The target is a hemerythrin-like metal-binding protein from Clostridium, or possibly one domain of it. Its sequence is: MKLIWEKSLEIGYPDIDNQHKELLERINYFFESVNSGATKEEVIRILDFLEKYTNDHCKLEEEIQRKYNYGKYNQQCIQHQVFRNHLQDIRYIYESYGVTGAVINYMQQKILDFWNYHIQKLDKDFGRFLKEKCKVTI

The site is a helical surface running from N74 to D113, with a mix of hydrophobic, polar and charged side chains. The binder is an antibody Fv, which starts as: VH: QVQLQQPGTDLVKPGASVKLSCKASGYNIERNYLHWVKQRPGQGLEWIGNILDLIEHLNQNEKFKNKATLTVDKSSSTAYMHLSSLTSEDSAVYYCAILFTTPFYWGQGTTLTVSS VL: DIVMTQSQKFMSTSVGDRVSVTCKASQNIGFRLAWYQQKPGQSPKALIYSAAIRASGVPDRFTGSGSGTDFTLTISDVQSEDLTEYFCEQDNPFRLTFGGGTKLEIK

This is the structural model for those sequences.
């Protein structure tokens, strides 16, 4: 499984778009490692990256969304918190039940759900909002 | 639209077994924890257990380990809870739920009456 | 097991008042706490999750606060339909526990 970066995914704010590209590259690296038999260390590494990334990226998005009074700000906050909770639950499952094909498949599903909902739905709507706002002021 | 459908009532005799159902529509039931919760009349909520079918992960309140067995039939998108050796203490409303998602989903509950 | 305690089983209030329902966890659970409302004969309805995040469609008069072991659901400008029962729940998906409930009644 491999995520493809397409121009249509760009929201038009370089710092956010660059963070989304980095996220895609790290997700694809993890998916490739699964195909070749992900190690415990690789699973921990992607979980650590996602926790840090989610915190830093969400702070940036929330700051920009507040600055421009984006109406779906609360929904973004909820989704970021839900994803962070899912990452903590995955870490518990992994530490309690080990690295199995089923656990890794569950991880991939949750990561993919976050990418699809966050990038392809919520941030596209945010990007459309910024383009409309920025025609006048940025 | 996501719905969890449960039969409204079930009446059984002491000592029997029953299989309670929870059918999900508009949702892939195997991909999240499906929880079962007991509520006796006039009492609070008591968690029985859950199942995440995708990874065959079952968690259960120790109090119910010899009472309840949880399964999922993914082909029918239906979760089941088998209750054995029924007594009057098993008379309660039983809910299925998908929790800690956006939004939370609760079934309407099945009222089980265990009566001679 | 994480024991969730709602020390007040019943609370009296009036329409228009501000009331606070409390919940205490037997150990630090961070922000992993949900609040539910349950009307007679109905399934529970989620109000708050992650201690303070209002569920979709829930009126602004419901607010959640706290972290760690001490949590509060505050209802401002109480409405007649709010005079029902409230439960807290810690959200460890591997072993859920509920508070005993708090019933709000007309004063």
């Amino acid at each position: 499984m491999k995520l493809i970066w397409e121009k249509s995914l760009e929201i038009g704010y370089p710092d956010i778009d660059n963070q989304h590209k980095e996220l895609l590259e790290r997700i694809n690296y993890f998916f490739e490692s699964v195909n070749s038999g992900a190690t415990k260390e690789e699973v921990i590494r992607i979980l650590d990256f996602l926790e840090k990334y989610t915190n830093d990226h969400c702070k940036l998005e929330e700051e920009i969304q507040r600055k421009y009074n984006y109406g779906k700000y609360n929904q973004q906050c909820i989704q970021h918190q839900v994803f962070r909770n899912h990452l903590q639950d995955i870490r518990y499952i992994y530490e309690s039940y080990g690295v199995t094909g089923a656990v890794i498949n569950y991880m991939q599903q949750k990561i993919l759900d976050f990418w699809n909902y966050h990038i392809q739905k919520l941030d596209k709507d945010f990007g459309r909002f910024l383009k409309e706002k920025c025609k006048v002021t940025i | 639209q996501v719905q969890l459908q449960q039969p409204g009532t079930d009446l059984v005799k002491p000592g029997a077994s029953v299989k309670l159902s929870c059918k999900a529509s508009g949702y892939n039931i195997e991909r999240n924890y499906l929880h079962w919760v007991k509520q006796r009349p006039g009492q609070g909520l008591e968690w029985i257990g859950n199942i995440l079918d995708l990874i065959e992960h079952l968690n259960q309140n120790e109090k119910f380990k010899n009472k309840a067995t949880l399964t999922v039939d993914k082909s029918s998108s239906t979760a089941y809870m088998h209750l054995s050796s029924l007594t009057s203490e098993d008379s309660a409303v039983y809910y299925c739920a998908i929790l800690f998602t956006t939004p939370f989903y609760w079934g309407q509950g099945t009222t089980l009456t265990v009566s001679s | 097991d994480i024991v969730m305690t709602q020390s007040q089983k019943f609370m009296s209030t009036s329409v228009g008042d501000r009331v606070s329902v409390t919940c205490k966890a037997s150990q630090n659970i961070g922000f992993r706490l949900a609040w539910y409302q349950q009307k007679p004969g109905q399934s529970p309805k989620a109000l708050i999750y992650s201690a303070a995040i209002r569920a979709s469609g829930v009126p602004d008069r419901f607010t959640g606060s706290g972290s760690g072991t001490d949590f509060t659901l505050t209802i401002s400008d109480v409405q007649s339909e709010d005079l029902t029962e409230y439960f807290c729940e810690q959200d460890n998906p591997f072993r859920l526990t509920f508070g005993g409930g708090t019933k709000l009644e007309i004063k």

Binder residues carry H: for the heavy chain or L: for the light chain, and are numbered sequentially along each chain, not by an antibody scheme. Residues without a prefix belong to the target. Every structure and change in binding here comes from a computer model judging predicted interfaces, and none is measured. Each round alters the working design, meaning the best one so far.

The starting design has no reliable pose, so the contacts of framework residue L:Y49 are unknown. How does L:Y49→D affect recognition of the target?

Predicted recognition improves, and the change enters the working design. The antibody now has a credible pose, with L:D49 just grazing V82. So slight a contact does not explain the gain, though removing a bulky ring may let the neighbouring loops settle against the helix.

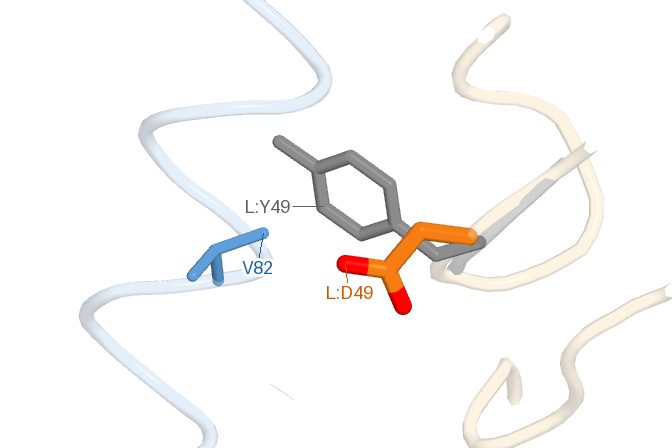
L:Y49→D beside target V82, with the old side chain in gray, the new one in orange and target residues in blue. Dashes in these pictures mark polar contacts in a single prediction; the discussion ignores those that don't recur across predictions.

H:L52, in CDR-H2, packs against Y106, while L:S50, in CDR-L2, brushes I78, Q81, V82 and N85. Which binds more strongly, H:L52→M + L:S50→N or the working design?

The working design, by prediction. The variant cannot be placed with confidence. Methionine is more flexible than leucine, and asparagine needs more room than serine, but either change could be responsible.

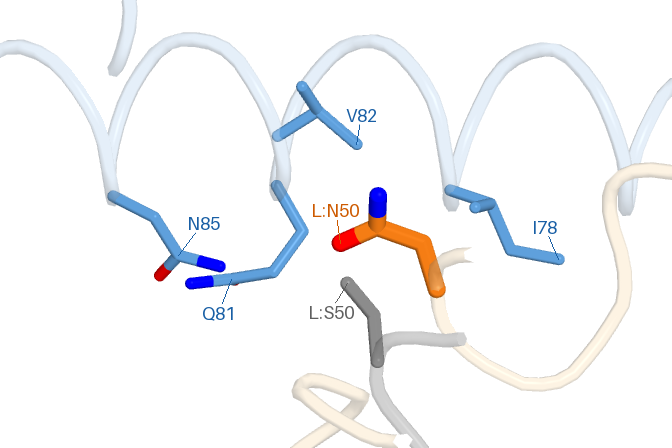
L:S50→N with target I78, Q81, V82 and N85.

H:L54, also in CDR-H2, rests on Y106. Would H:L54→F make a stronger or weaker binder?

A far weaker one, the model predicts, with no dependable pose. An aromatic ring can pack well against tyrosine, but in this version of the antibody the larger, stiffer side chain may be hard to accommodate.

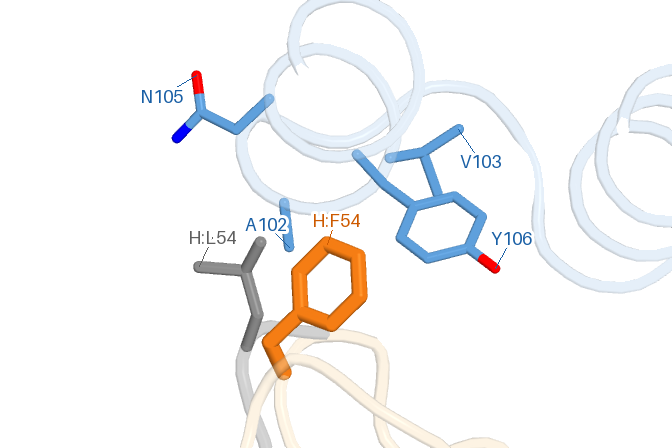
H:L54→F with target A102, V103, N105 and Y106.

L:I53, in CDR-L2, packs against I78, and L:F94, in CDR-L3, lies against D89, Y92 and I93. Does L:I53→D + L:F94→M bind better or worse than the working design?

Far worse in the prediction, and the pose becomes uncertain. One change puts a charge against a hydrophobic side chain, and the other removes a flat ring from beside Y92. Both are plausible costs, and this round cannot separate them.

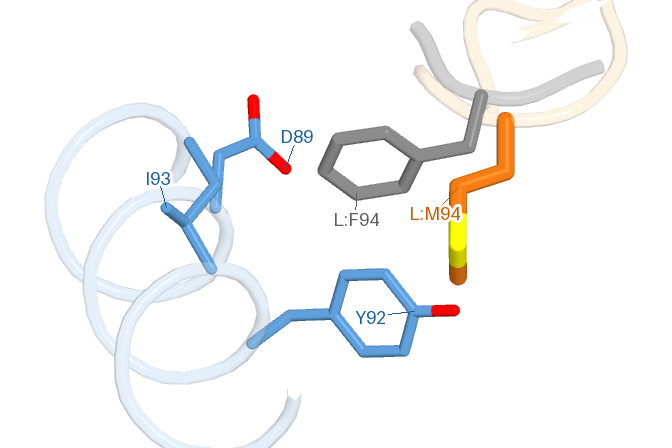
L:F94→M with target D89, Y92 and I93.

L:S50 sits in light contact with I78, Q81, V82 and N85. Does L:S50→T damage the interface?

Yes, predicted binding suffers, and no trustworthy pose remains. Threonine keeps the hydroxyl and adds only a methyl group, which suggests that there is little spare room between this position and the helix.

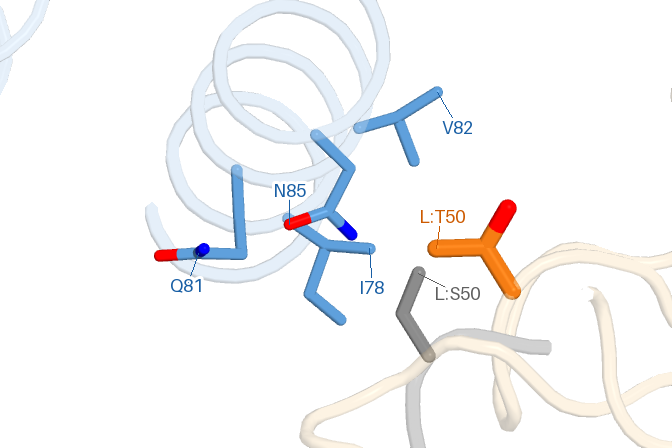
L:S50→T with target I78, Q81, V82 and N85.

The ring of L:F94 covers D89, Y92 and I93. What does L:F94→H do to recognition?

Recognition is expected to suffer, and the model no longer settles on a pose. Histidine is still a flat ring, but a smaller and more polar one. The patch around Y92 and I93 probably prefers a broad hydrophobic face.

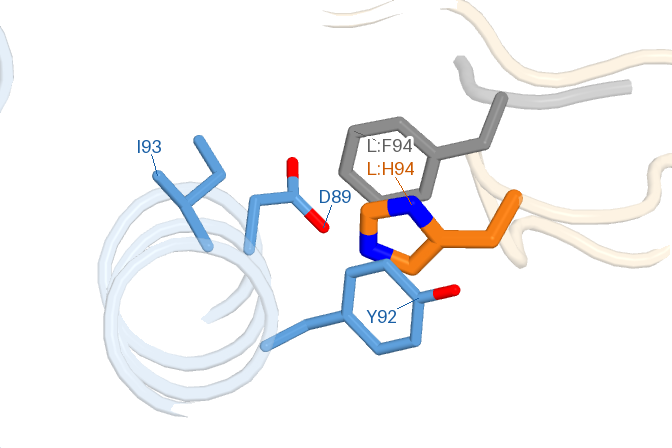
L:F94→H with target D89, Y92 and I93.

H:I55, in CDR-H2, nestles against I93, A102 and V103, while H:T102, in CDR-H3, just reaches Q79. How does H:I55→M + H:T102→A rank against the working design?

The working design is predicted to bind far more strongly, and the variant has no reliable placement. Isoleucine's compact, branched shape may suit that hydrophobic cluster better than methionine's long chain. Trimming the threonine could matter just as much.

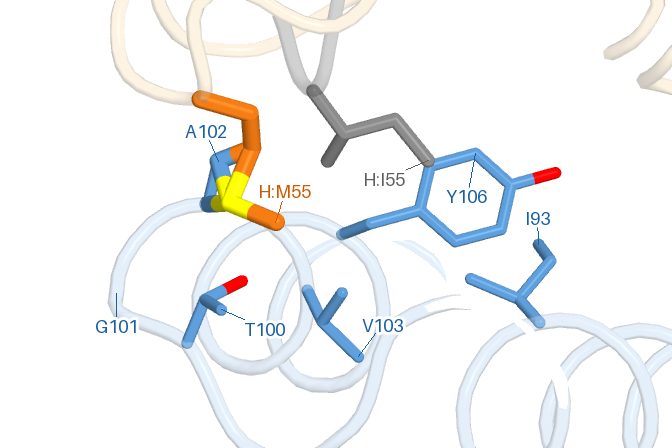
H:I55→M with target I93, A102, V103 and Y106.

H:Y33, in CDR-H1, touches I93 and Y106 only lightly. Is the binder stronger or weaker with H:Y33→A?

Much weaker, as modelled, and without a convincing pose. The faint contacts do not account for so large a loss. The ring may brace the neighbouring loops, so a residue that hardly meets the target is not necessarily expendable.

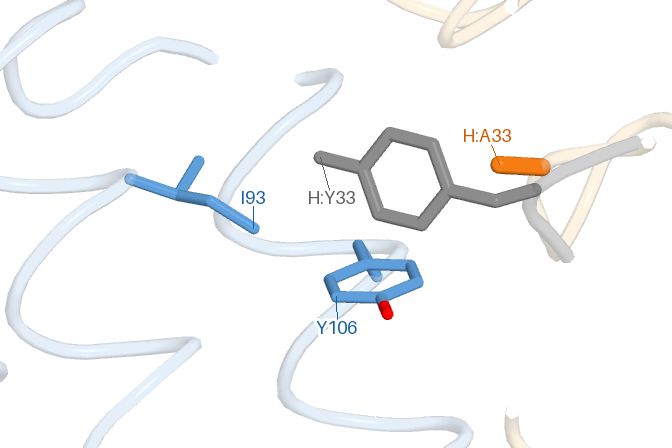
H:Y33→A with target I93 and Y106.

H:R31, in CDR-H1, skims Y106, Q109 and K110. Would an H:R31→H variant bind better or worse?

Neither; predicted binding is about the same, and the working design keeps its arginine. Histidine still brushes Y106 and Q109 but no longer reaches K110, and elsewhere L:R32 loses a hydrogen bond to Q88. In this pose, the position seems to contribute little.

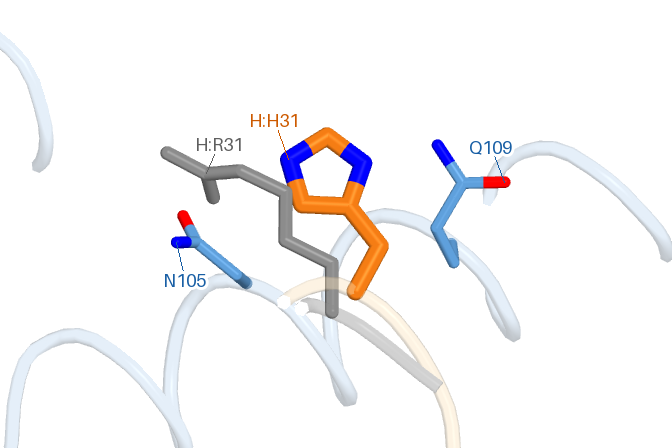
H:R31→H with target N105 and Q109.

H:F100, in CDR-H3, makes only glancing contact with H86. Does H:F100→D harm the interface?

No, it is predicted to benefit binding, and it joins the working design. H:D100 forms a salt bridge with K110, so a poorly used hydrophobic ring gives way to a complementary charge. That plausibly outweighs the loss of hydrogen bonds from H:N32 to K110 and from L:R32 to Q88.

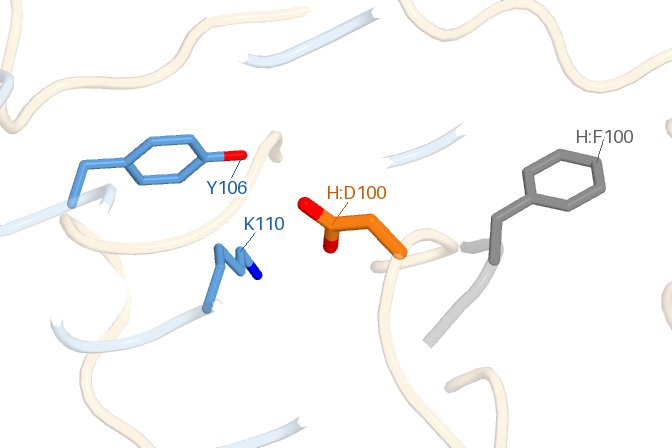
H:F100→D with target Y106 and K110.

H:L54 now packs against A102 as well as Y106. How does H:L54→I affect recognition?

Computed recognition looks essentially the same, and leucine stays. Isoleucine touches the same residues more lightly. It is as large and as hydrophobic as leucine, which may be enough to offset the looser fit.

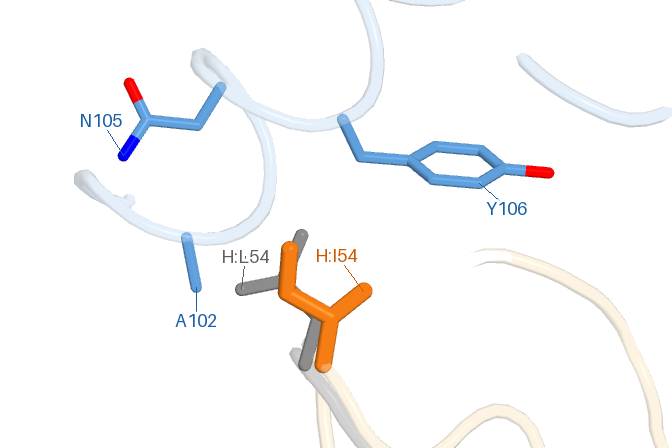
H:L54→I with target A102, N105 and Y106.

H:N32, in CDR-H1, now only grazes K110. Which binds more strongly, H:N32→Y or the working design?

Neither; they look equivalent in the model, so the change is not kept. The tyrosine packs against Q109 and hydrogen bonds to it, and H:L54 gains packing on N105. These added contacts bring no clear gain, perhaps because water already serves such polar side chains well.

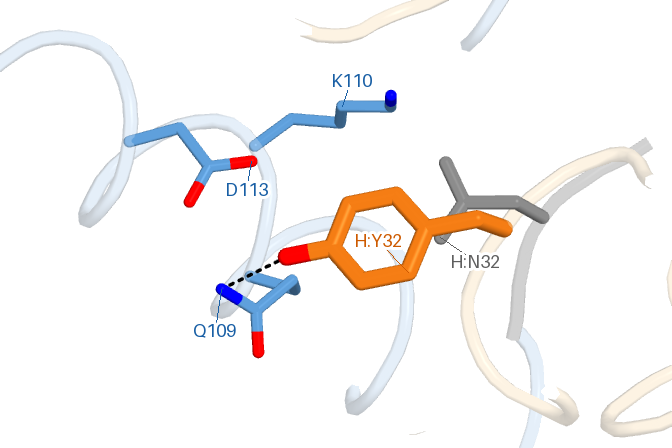
H:N32→Y with target Q109, K110 and D113.

H:H57, in CDR-H2, leans on Y97, and L:F31, in CDR-L1, packs against I78 and Q81. Would H:H57→M + L:F31→S give a stronger or weaker binder?

Stronger, by prediction, and both changes are carried forward. H:M57 keeps the contact with Y97 and also reaches I93, as suits a flexible hydrophobic chain. L:S31 only brushes Q81, and L:I53 loses its packing on Q79. The methionine offers the more obvious explanation, but neither change is tested alone.

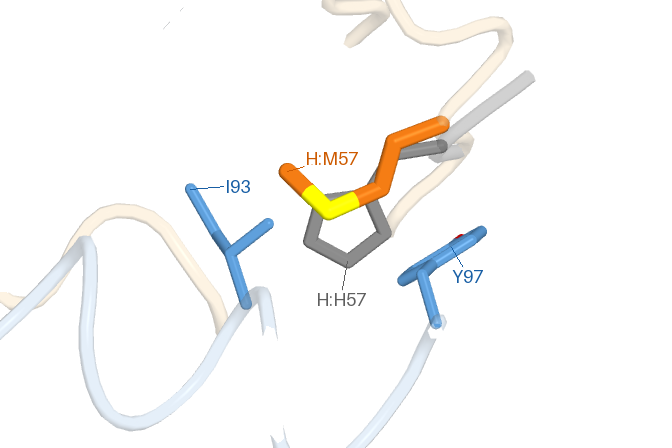
H:H57→M with target I93 and Y97.

In the current pose H:D100 packs against H86, while L:R32, in CDR-L1, lies along N85 and forms a salt bridge with D89. Does H:D100→N + L:R32→S bind better or worse?

Predicted binding drops sharply, and confidence in the pose goes with it. Both changes remove a charge, and serine is too short to replace arginine's reach. Losing the bridge to D89 is a likely cost, though the aspartate's share is unknown.

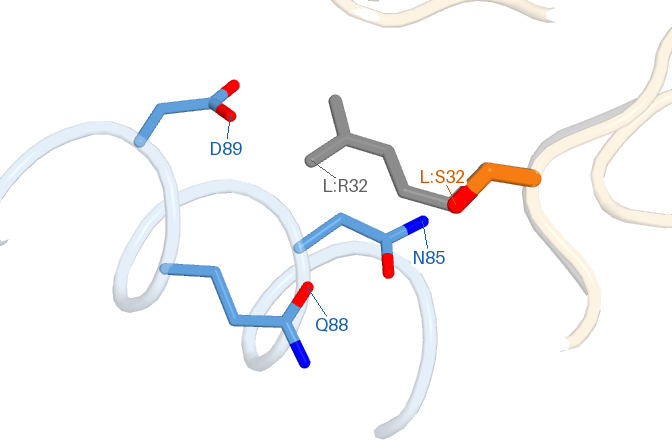
L:R32→S with target N85, Q88 and D89.

H:L54 rests on Y106, and L:S50 now just touches N85. Does H:L54→F + L:S50→G damage the interface?

No, the model expects binding to benefit, and the pair enters the working design. H:F54 packs against both N105 and Y106, while L:G50 barely meets Q81. Glycine's success fits the idea of tight space, since asparagine and threonine both appear in losing variants. The same phenylalanine fared badly alone in an earlier design, so its value seems to depend on context. The glycine or the intervening changes may let the antibody sit so that the ring fits, but neither member of the pair can claim the gain alone.

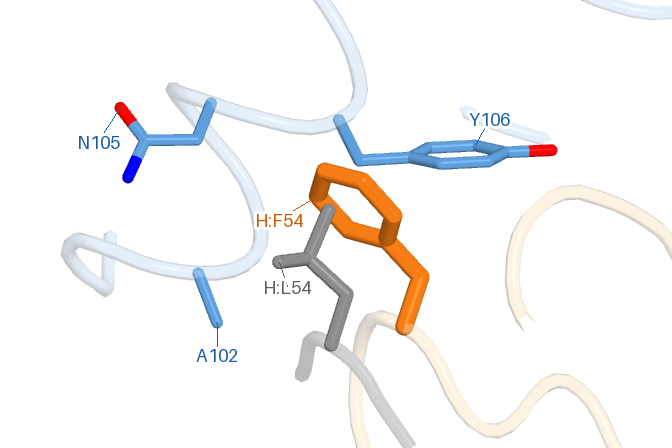
H:L54→F with target A102, N105 and Y106.

Which design comes out best overall?

The one carrying H:L54→F + H:H57→M + H:F100→D + L:F31→S + L:Y49→D + L:S50→G. It has a confidently modelled interface and is predicted to bind far better than the start. Its sequence is: VH: QVQLQQPGTDLVKPGASVKLSCKASGYNIERNYLHWVKQRPGQGLEWIGNILDFIEMLNQNEKFKNKATLTVDKSSSTAYMHLSSLTSEDSAVYYCAILDTTPFYWGQGTTLTVSS VL: DIVMTQSQKFMSTSVGDRVSVTCKASQNIGSRLAWYQQKPGQSPKALIDGAAIRASGVPDRFTGSGSGTDFTLTISDVQSEDLTEYFCEQDNPFRLTFGGGTKLEIK

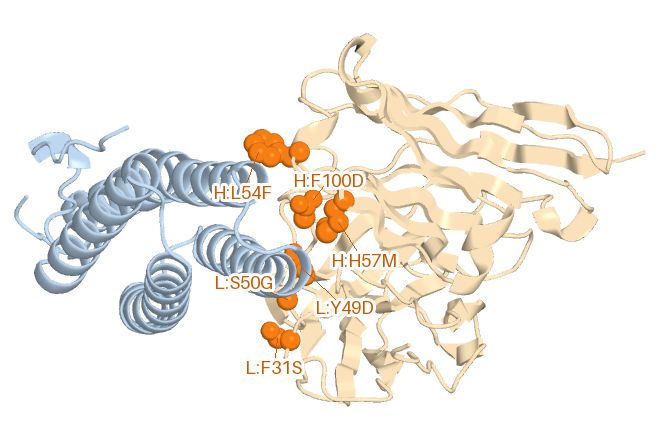
The final complex, with the target in pale blue, the binder in pale orange and side chains that differ from the start as orange spheres.

What does this target want from a binder?

The predictions favor hydrophobic cover for the patch formed by Y92, I93, Y97, A102, V103 and Y106. CDR-H2 supplies most of it through H:L52, H:F54, the branched H:I55 and the flexible H:M57, while the ring of L:F94 lies over Y92 and I93. At the other end of the site, L:I53 packs against N74, C77, I78 and Q81, and H:T102 against I78, Q79 and V82.

They also favor well-placed charged residues. L:R32 pairs with D89 and hydrogen bonds to N85 and Q88, with L:P93 also packing on D89. H:D100 first pairs with K110, but in the final pose it packs against H86 and makes a backbone hydrogen bond to it. H:R31 ends with a salt bridge to D113 and a backbone hydrogen bond to K110, although histidine is tolerated there in an earlier design.

Finally, the predictions favor aspartate over tyrosine at L:49, a very small residue at L:50 and keeping the ring of H:Y33. They argue against enlarging L:50, making L:94 more polar and, less certainly, putting a charge at L:53 or removing the charges at L:32 and H:100 together.